# A nanobody against a barstar family protein, mutant by mutant

The target, a barstar family protein from Mycobacteriales: MSALRARLQDTGYVVRDVRAAKMTTVAGVFDEFAAALQFPFYFGENKDAFDECLADLDDFVGLAFGYVVMVRDAELLLAAEPQQRVWFFDAMDCAARVWAARPTPIAFRVVLQGVPARIRQGFSGEDLPTLRLPS

The starting nanobody: QVQLVESGGGSVQAGGSLRLSCAASGVTVSEYRMGWFRQAPGKQREFVAAIFRGDGPAYYADSVKGRFTITRDNAKNTMYLQMDSLKPEDTAVYYCNARRIDRYAPYEDYWGQGTQVTVSS

The two are predicted to dock like this:
Amino acid sequence: MSALRARLQDTGYVVRDVRAAKMTTVAGVFDEFAAALQFPFYFGENKDAFDECLADLDDFVGLAFGYVVMVRDAELLLAAEPQQRVWFFDAMDCAARVWAARPTPIAFRVVLQGVPARIRQGFSGEDLPTLRLPS
Amino acid sequence: QVQLVESGGGSVQAGGSLRLSCAASGVTVSEYRMGWFRQAPGKQREFVAAIFRGDGPAYYADSVKGRFTITRDNAKNTMYLQMDSLKPEDTAVYYCNARRIDRYAPYEDYWGQGTQVTVSS
Repeated sequence: MSALRARLQDTGYVVRDVRAAKMTTVAGVFDEFAAALQFPFYFGENKDAFDECLADLDDFVGLAFGYVVMVRDAELLLAAEPQQRVWFFDAMDCAARVWAARPTPIAFRVVLQGVPARIRQGFSGEDLPTLRLPS
Repeated sequence: QVQLVESGGGSVQAGGSLRLSCAASGVTVSEYRMGWFRQAPGKQREFVAAIFRGDGPAYYADSVKGRFTITRDNAKNTMYLQMDSLKPEDTAVYYCNARRIDRYAPYEDYWGQGTQVTVSS
């Protein structure tokens, strides 16, 4: 993973870590993402505001060739609210779609670290653990 | 159909003021996150200021906080950027931007053509 981070940063990606241990609830997701991606301090802690901030990363962390969110200990993600995991991955898919729709497409990707094989099988139909470089 | 037209750019000496306007058509400015970006020659475009849709607050890049003020006039369907205490490093083309996101609809991201601001010492 550190070799992947170094390669991404060398190619002009913004790479940020989030700790699933701090994101066992939706409120924790909001707090951890706001810190990692520099959402404004008046960020309304709700799902609509979260979607908007993920679409405005160039306001906060600057324009990049791509954005990568590294989720450490991903098995803990929303462990206190597991029904919210669908919401989370829908939000990540929405962010990826938004950035890909730019005239010069920009990658938005989530890398799950420490995910057991069972959890990865639940996501195998999506390219979330696969990094895509900008074309 | 959608059109964002910037005006109010020009040349001014350091310490001076300018007011940029962004007149919108094909969109209602209160329904969008409205913002200003700028690009100096040979540099990447950078964020300046934005205002959340509806009655949401404005927010600013650190380099312009306290000097620039973004406002929205819904009756004129126009956004403004009041730029005070201008510095030579504010010299750039300033772009108006309108964004709206919906999880299940196409992303909307509209840009104006830009207006030149030149600040001489």

The site was mostly helical. It included an acidic stretch of the target (D51, E52, D56, D58, D59), a patch around A55, C94 and V98, the aromatics F41, Y42 and F60, and the basic R97 and R102. Numbering is sequential along each chain and follows no antibody scheme.

All structures and binding outcomes here were computed, and none was measured. Each mutant was built on the best design so far, which I call the reference, and compared with it.

## CDR3 and CDR2 around the acidic stretch

The first mutant changed A to P at position 50, R to K at position 99 and D to F at position 109. Binder A50 had grazed target D59, R99 had formed salt bridges with target D56, D58 and D59, and D109 had paired with target R102. I'd call this set a heavy loser for predicted binding. No reliable pose emerged, so I can only infer that giving up the D109 charge pair and arginine's broad, branched tip contributed.

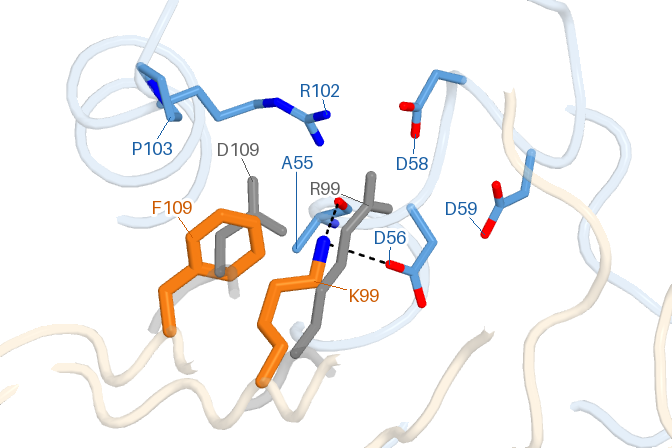
R to K at position 99 and D to F at position 109 near target D56, D58, D59 and R102, with old side chains gray, new ones orange and target residues blue. Only one of the repeated predictions is pictured each time, with dashes for its possible hydrogen bonds; the discussion ignores those that don't recur across predictions.

Next came F to G at position 52 and R to D at position 99, replacing a ring that rested on target Y42 and the arginine facing the aspartates. Placed in the reference, the pair seemed very unfavorable to modelled binding. The nanobody had no convincing placement. An acid among acids would probably be repelled, and glycine offered nothing to cover the target's tyrosine.

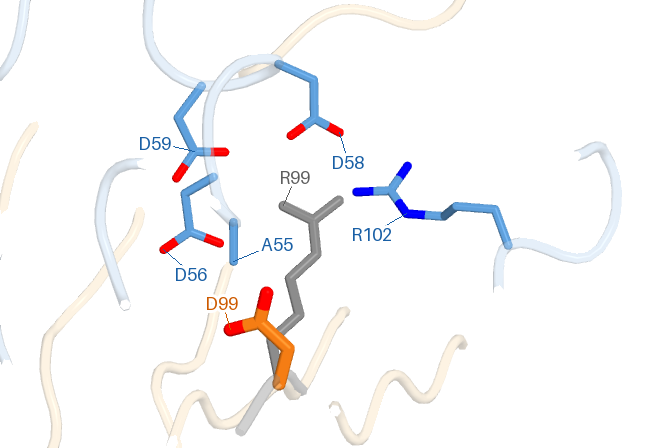
R to D at position 99, overlaid on the earlier pose beside target D56, D58 and D59.

Another mutant combined R to F at position 33, F to Q at position 52 and Y to R at position 104. R33, in CDR1, had bridged to target D56 and D59, F52 had leaned on target Y42, and Y104 had only brushed target R97. Swapping these in left a much weaker predicted binder. Its position on the target was uncertain, and my suspicion fell on the loss of R33's charge.

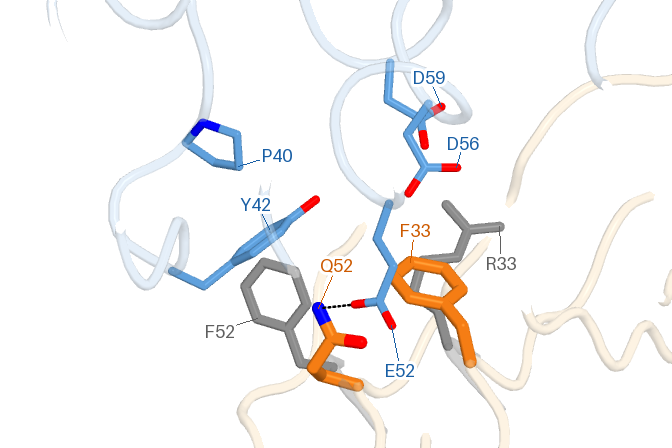
F to Q at position 52 and R to F at position 33, with target Y42, E52, D56 and D59.

## CDR3 along target C94 to R102

F to M at position 52 was tried with R to H at position 103 and Y to P at position 104. Binder F52 had covered target Y42, and Y104 had hardly reached target R97. R103 had paired with target D51, lain against A91 and C94, and made a backbone hydrogen bond to R97. These replacements yielded a far looser binder in the prediction. There was no dependable pose to inspect, but histidine is shorter and mostly neutral, and proline may have distorted the loop.

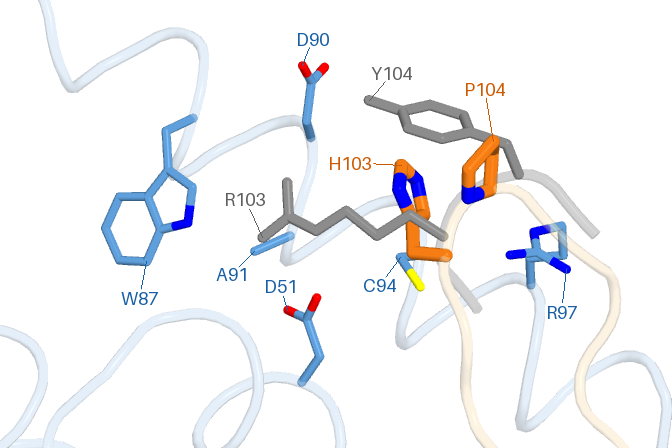
R to H at position 103 and Y to P at position 104, overlaid on the earlier pose near target D51, C94 and R97.

Further along CDR3 came A to P at position 105, Y to A at position 107 and D to S at position 109. A105 had shared a backbone hydrogen bond with target R97. Y107 had touched target V98 and hydrogen-bonded to target R102, the salt-bridge partner of D109. Against the reference, computed binding was much weaker. No clear complex formed, plausibly because both side chains holding target R102 went at once.

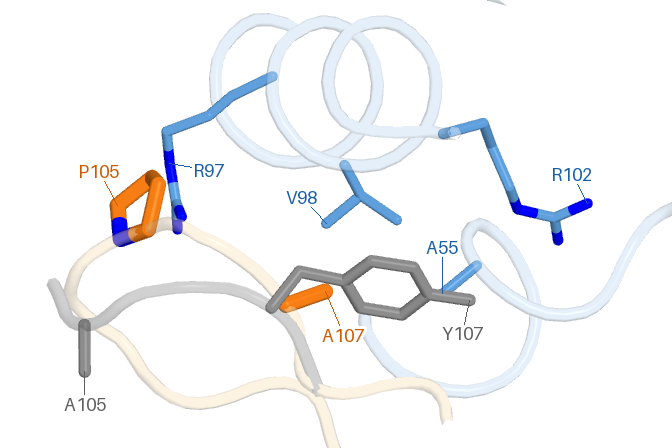
Y to A at position 107 and A to P at position 105, superposed on the earlier pose with target R97, V98 and R102.

## The loops facing target Y42, E52 and A55

The next mutant carried F to R at position 52, A to T at position 58 and I to Y at position 101. Binder F52 had pressed on target Y42, A58 had skimmed it, and I101 had sat against target D51, E52, C94 and V98. I'd call this combination a big winner for predicted binding, and all three replacements entered the reference.

R52 kept the contact with target Y42 and added salt bridges to target E52 and D56. Y101 lay against target D51, A55 and V98, while T58 remained marginal. Binder R103 stopped packing against target D51 but kept that salt bridge. Arginine's ability to lie on a ring while reaching nearby acids was the likeliest benefit, although no mutant isolated it.

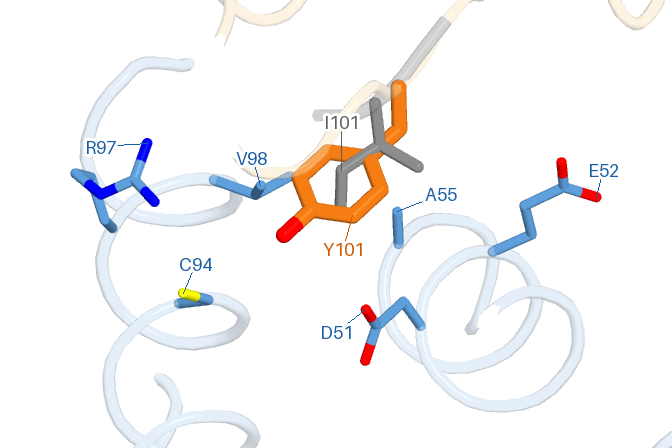
I to Y at position 101 among target D51, E52, A55, C94 and V98.

R to L at position 99 and R to V at position 103 followed. In this reference, R99 had bridged to target D56, D58 and D59, and R103 to target D51 and D90 while touching A91 and C94. The pair seemed severely unfavorable to predicted binding. No trustworthy pose remained, presumably because hydrocarbon side chains left those carboxylates without their partners.

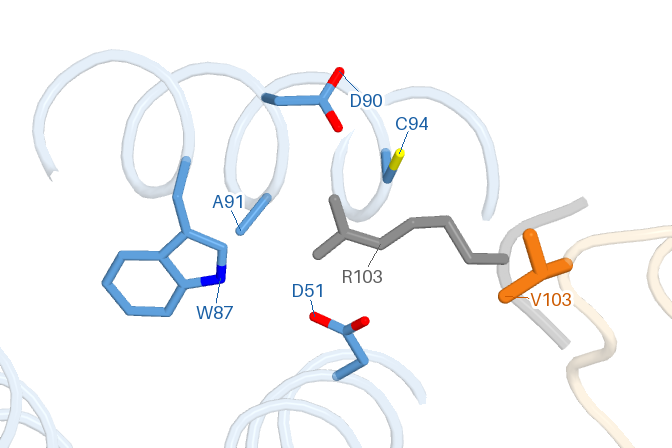
R to V at position 103, overlaid on the earlier pose beside target D51, D90, A91 and C94.

Then came A to S at position 50, P to R at position 57 and Y to K at position 101. Binder A50 had just reached target D59, P57 had rested on target Y42, and Y101 had covered target D51, A55 and V98. Swapping these in left a far weaker modelled binder, with no settled placement. Extra positive charge was apparently not enough, and lysine may have suited the partly nonpolar patch poorly.

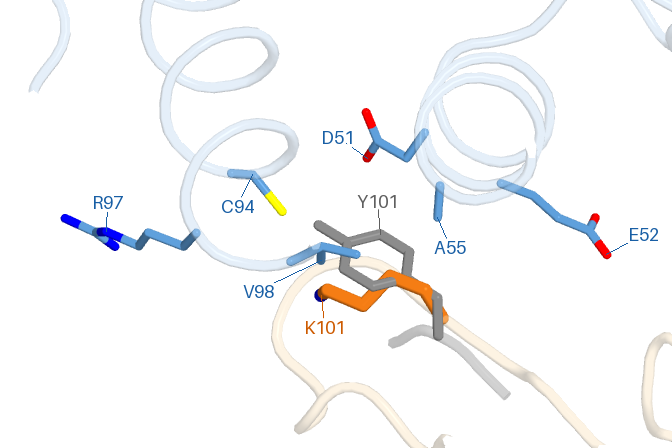
Y to K at position 101 with target D51, E52, A55 and V98.

P to S at position 57 and R to E at position 99 replaced the proline on target Y42 and the arginine at target D56, D58 and D59. Applied to the reference, they yielded a much looser predicted binder. The pose was unresolved, and charge repulsion was my best guess, as with the earlier aspartate at position 99.

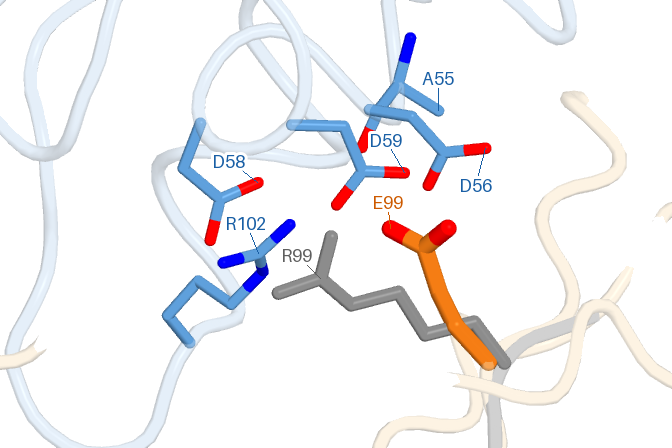
R to E at position 99, superposed on the earlier pose near target D56, D58 and D59.

Another mutant changed R to Y at position 52 and Y to V at position 101. Binder R52 had engaged target Y42, E52 and D56, and Y101 had met target D51, A55 and V98. Versus the reference, predicted binding was weaker.

Y52 lay against target Y42 and F60 and hydrogen-bonded to target D59, while binder Y59 lost its hold on D59 and touched target P40. V101 reached only target E52 and A55. The new contacts probably failed to repay the lost salt bridges and the reduced reach at position 101.

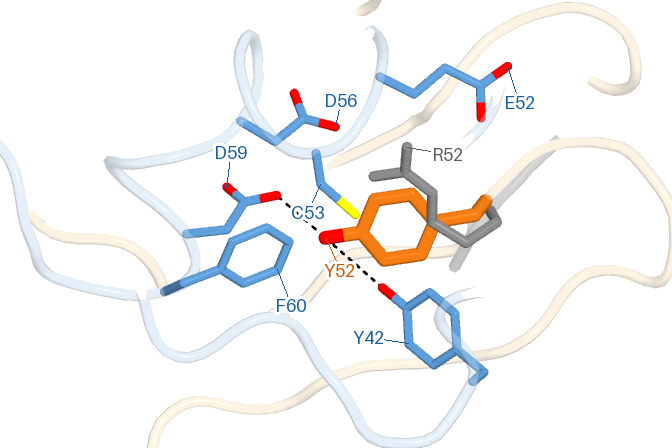
R to Y at position 52 with target Y42, E52, D56, D59 and F60.

R to N at position 53 came with Y to F at position 101. Binder R53 had formed a salt bridge with target E52, and Y101 had rested on target D51, A55 and V98. I'd call this pair a winner for modelled binding, and both replacements were carried forward.

N53 scarcely met target E52, but F101 kept the tyrosine's contacts and added target E52 and C94. Binder R52 also gained packing against target E52, and P57 against target F41. Dropping the hydroxyl may have let the ring settle more snugly, while R52 perhaps made the salt bridge from position 53 dispensable.

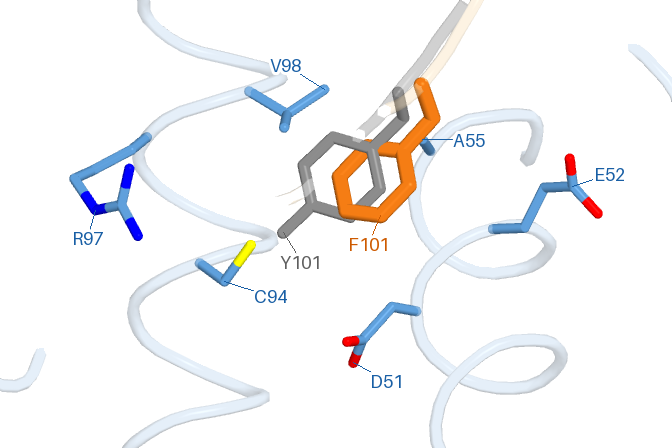
Y to F at position 101 among target D51, E52, A55, C94 and V98.

## The charged residues of CDR3

The next replacements were P to K at position 57 and D to K at position 109. Binder P57 had touched target F41 and Y42, and D109 had packed and paired with target R102. In the new reference, they seemed unfavorable to computed binding.

K57 found no lasting partner, and K109 bridged to target D56 and D58 but sat near the positive target R102. The pose shifted: binder R33 and F47 left target D59 for Y42, and binder F37 lost target D58. The new salt bridges apparently did not offset that disruption.

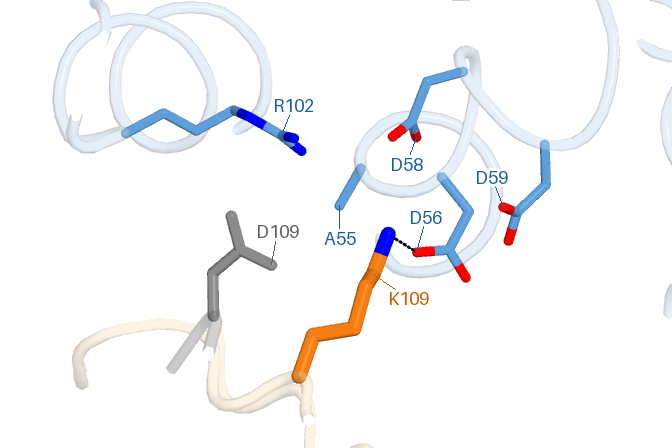
D to K at position 109 with target D56, D58 and R102.

F to Y at position 101 was combined with R to L at position 103 and D to F at position 109. F101 had covered target D51, E52, A55, C94 and V98, R103 had held target D51 and C94, and D109 had paired with target R102. The set yielded a far looser binder by prediction, without a credible pose. Since an earlier reference had accommodated Y101, I suspected mainly the lost charge pairs.

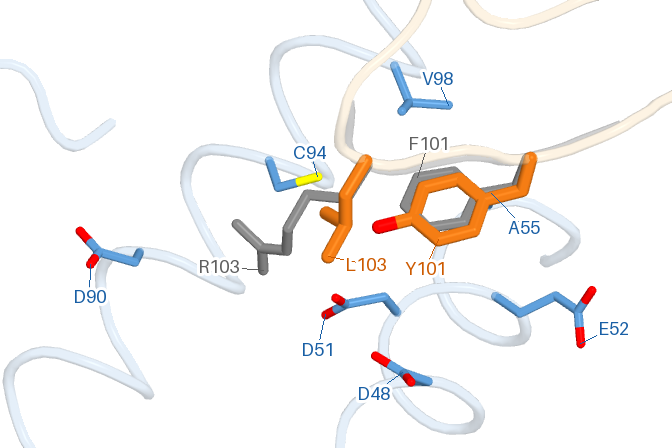
F to Y at position 101 and R to L at position 103, overlaid on the earlier pose near target D51, E52, C94 and V98.

A to V at position 50 and R to Y at position 99 replaced the alanine grazing target D59 and the arginine bridging target D56, D58 and D59. Swapping them in left a much weaker predicted binder. It could not be placed reliably. Tyrosine presumably could not supply the missing charge, and valine may have added crowding.

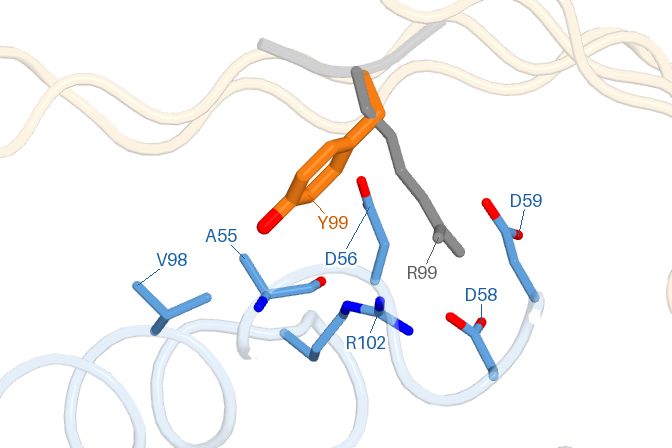
R to Y at position 99, superposed on the earlier pose beside target D56, D58 and D59.

P to V at position 57 was paired with R to K at position 103. P57 had rested on target F41 and Y42, while R103 had bridged to target D51 and touched C94, close to the like-charged target R97. Against the reference, predicted binding was about equivalent, and neither replacement was kept.

V57 retained only target F41, and K103 only the salt bridge to target D51. Binder R52 lost its packing on target E52 and its bridge to D56. The contacts did not explain why these losses cost so little, though preserving the charge at position 103 may have helped.

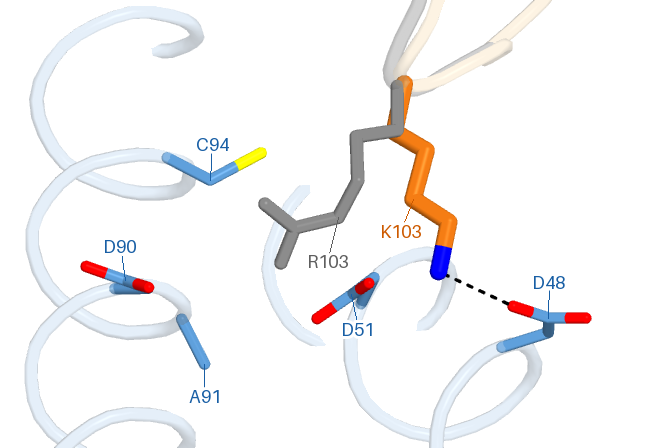
R to K at position 103 with target D51, D90 and C94.

## The whole interface

The best design overall: QVQLVESGGGSVQAGGSLRLSCAASGVTVSEYRMGWFRQAPGKQREFVAAIRNGDGPTYYADSVKGRFTITRDNAKNTMYLQMDSLKPEDTAVYYCNARRFDRYAPYEDYWGQGTQVTVSS

It carried F to R at position 52, R to N at position 53, A to T at position 58 and I to F at position 101. It was predicted to bind far better than the starting nanobody, with a confidently modelled interface.

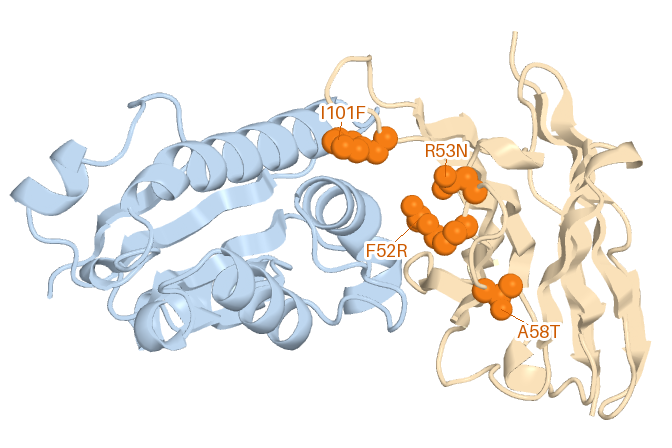
The final complex, with the target pale blue, the binder pale orange and side chains that differ from the start as orange spheres.

The predictions favored well-placed positive charges facing the target's acids: arginines at binder positions 33, 52 and 99, and arginine or lysine at 103. They also favored phenylalanine at 101 over target A55, C94 and V98, with binder Y107 and D109 holding target R102. Binder P57 and Y59 covered the target's aromatics, while framework F37, Q44 and F47 rested on target D58, L63 and D59, respectively.

Replacements always came in groups, so the warnings about single positions are inferences. The predictions disfavored every mutant that replaced R99, even with lysine, and those that removed the charge at 33 or 103, gave up the acid at 109, altered A50, or put lysine or valine at 101. Adding positive charge indiscriminately was disfavored too, as the best modelled binder kept a nonpolar ring on the hydrophobic patch and an acid opposite target R102.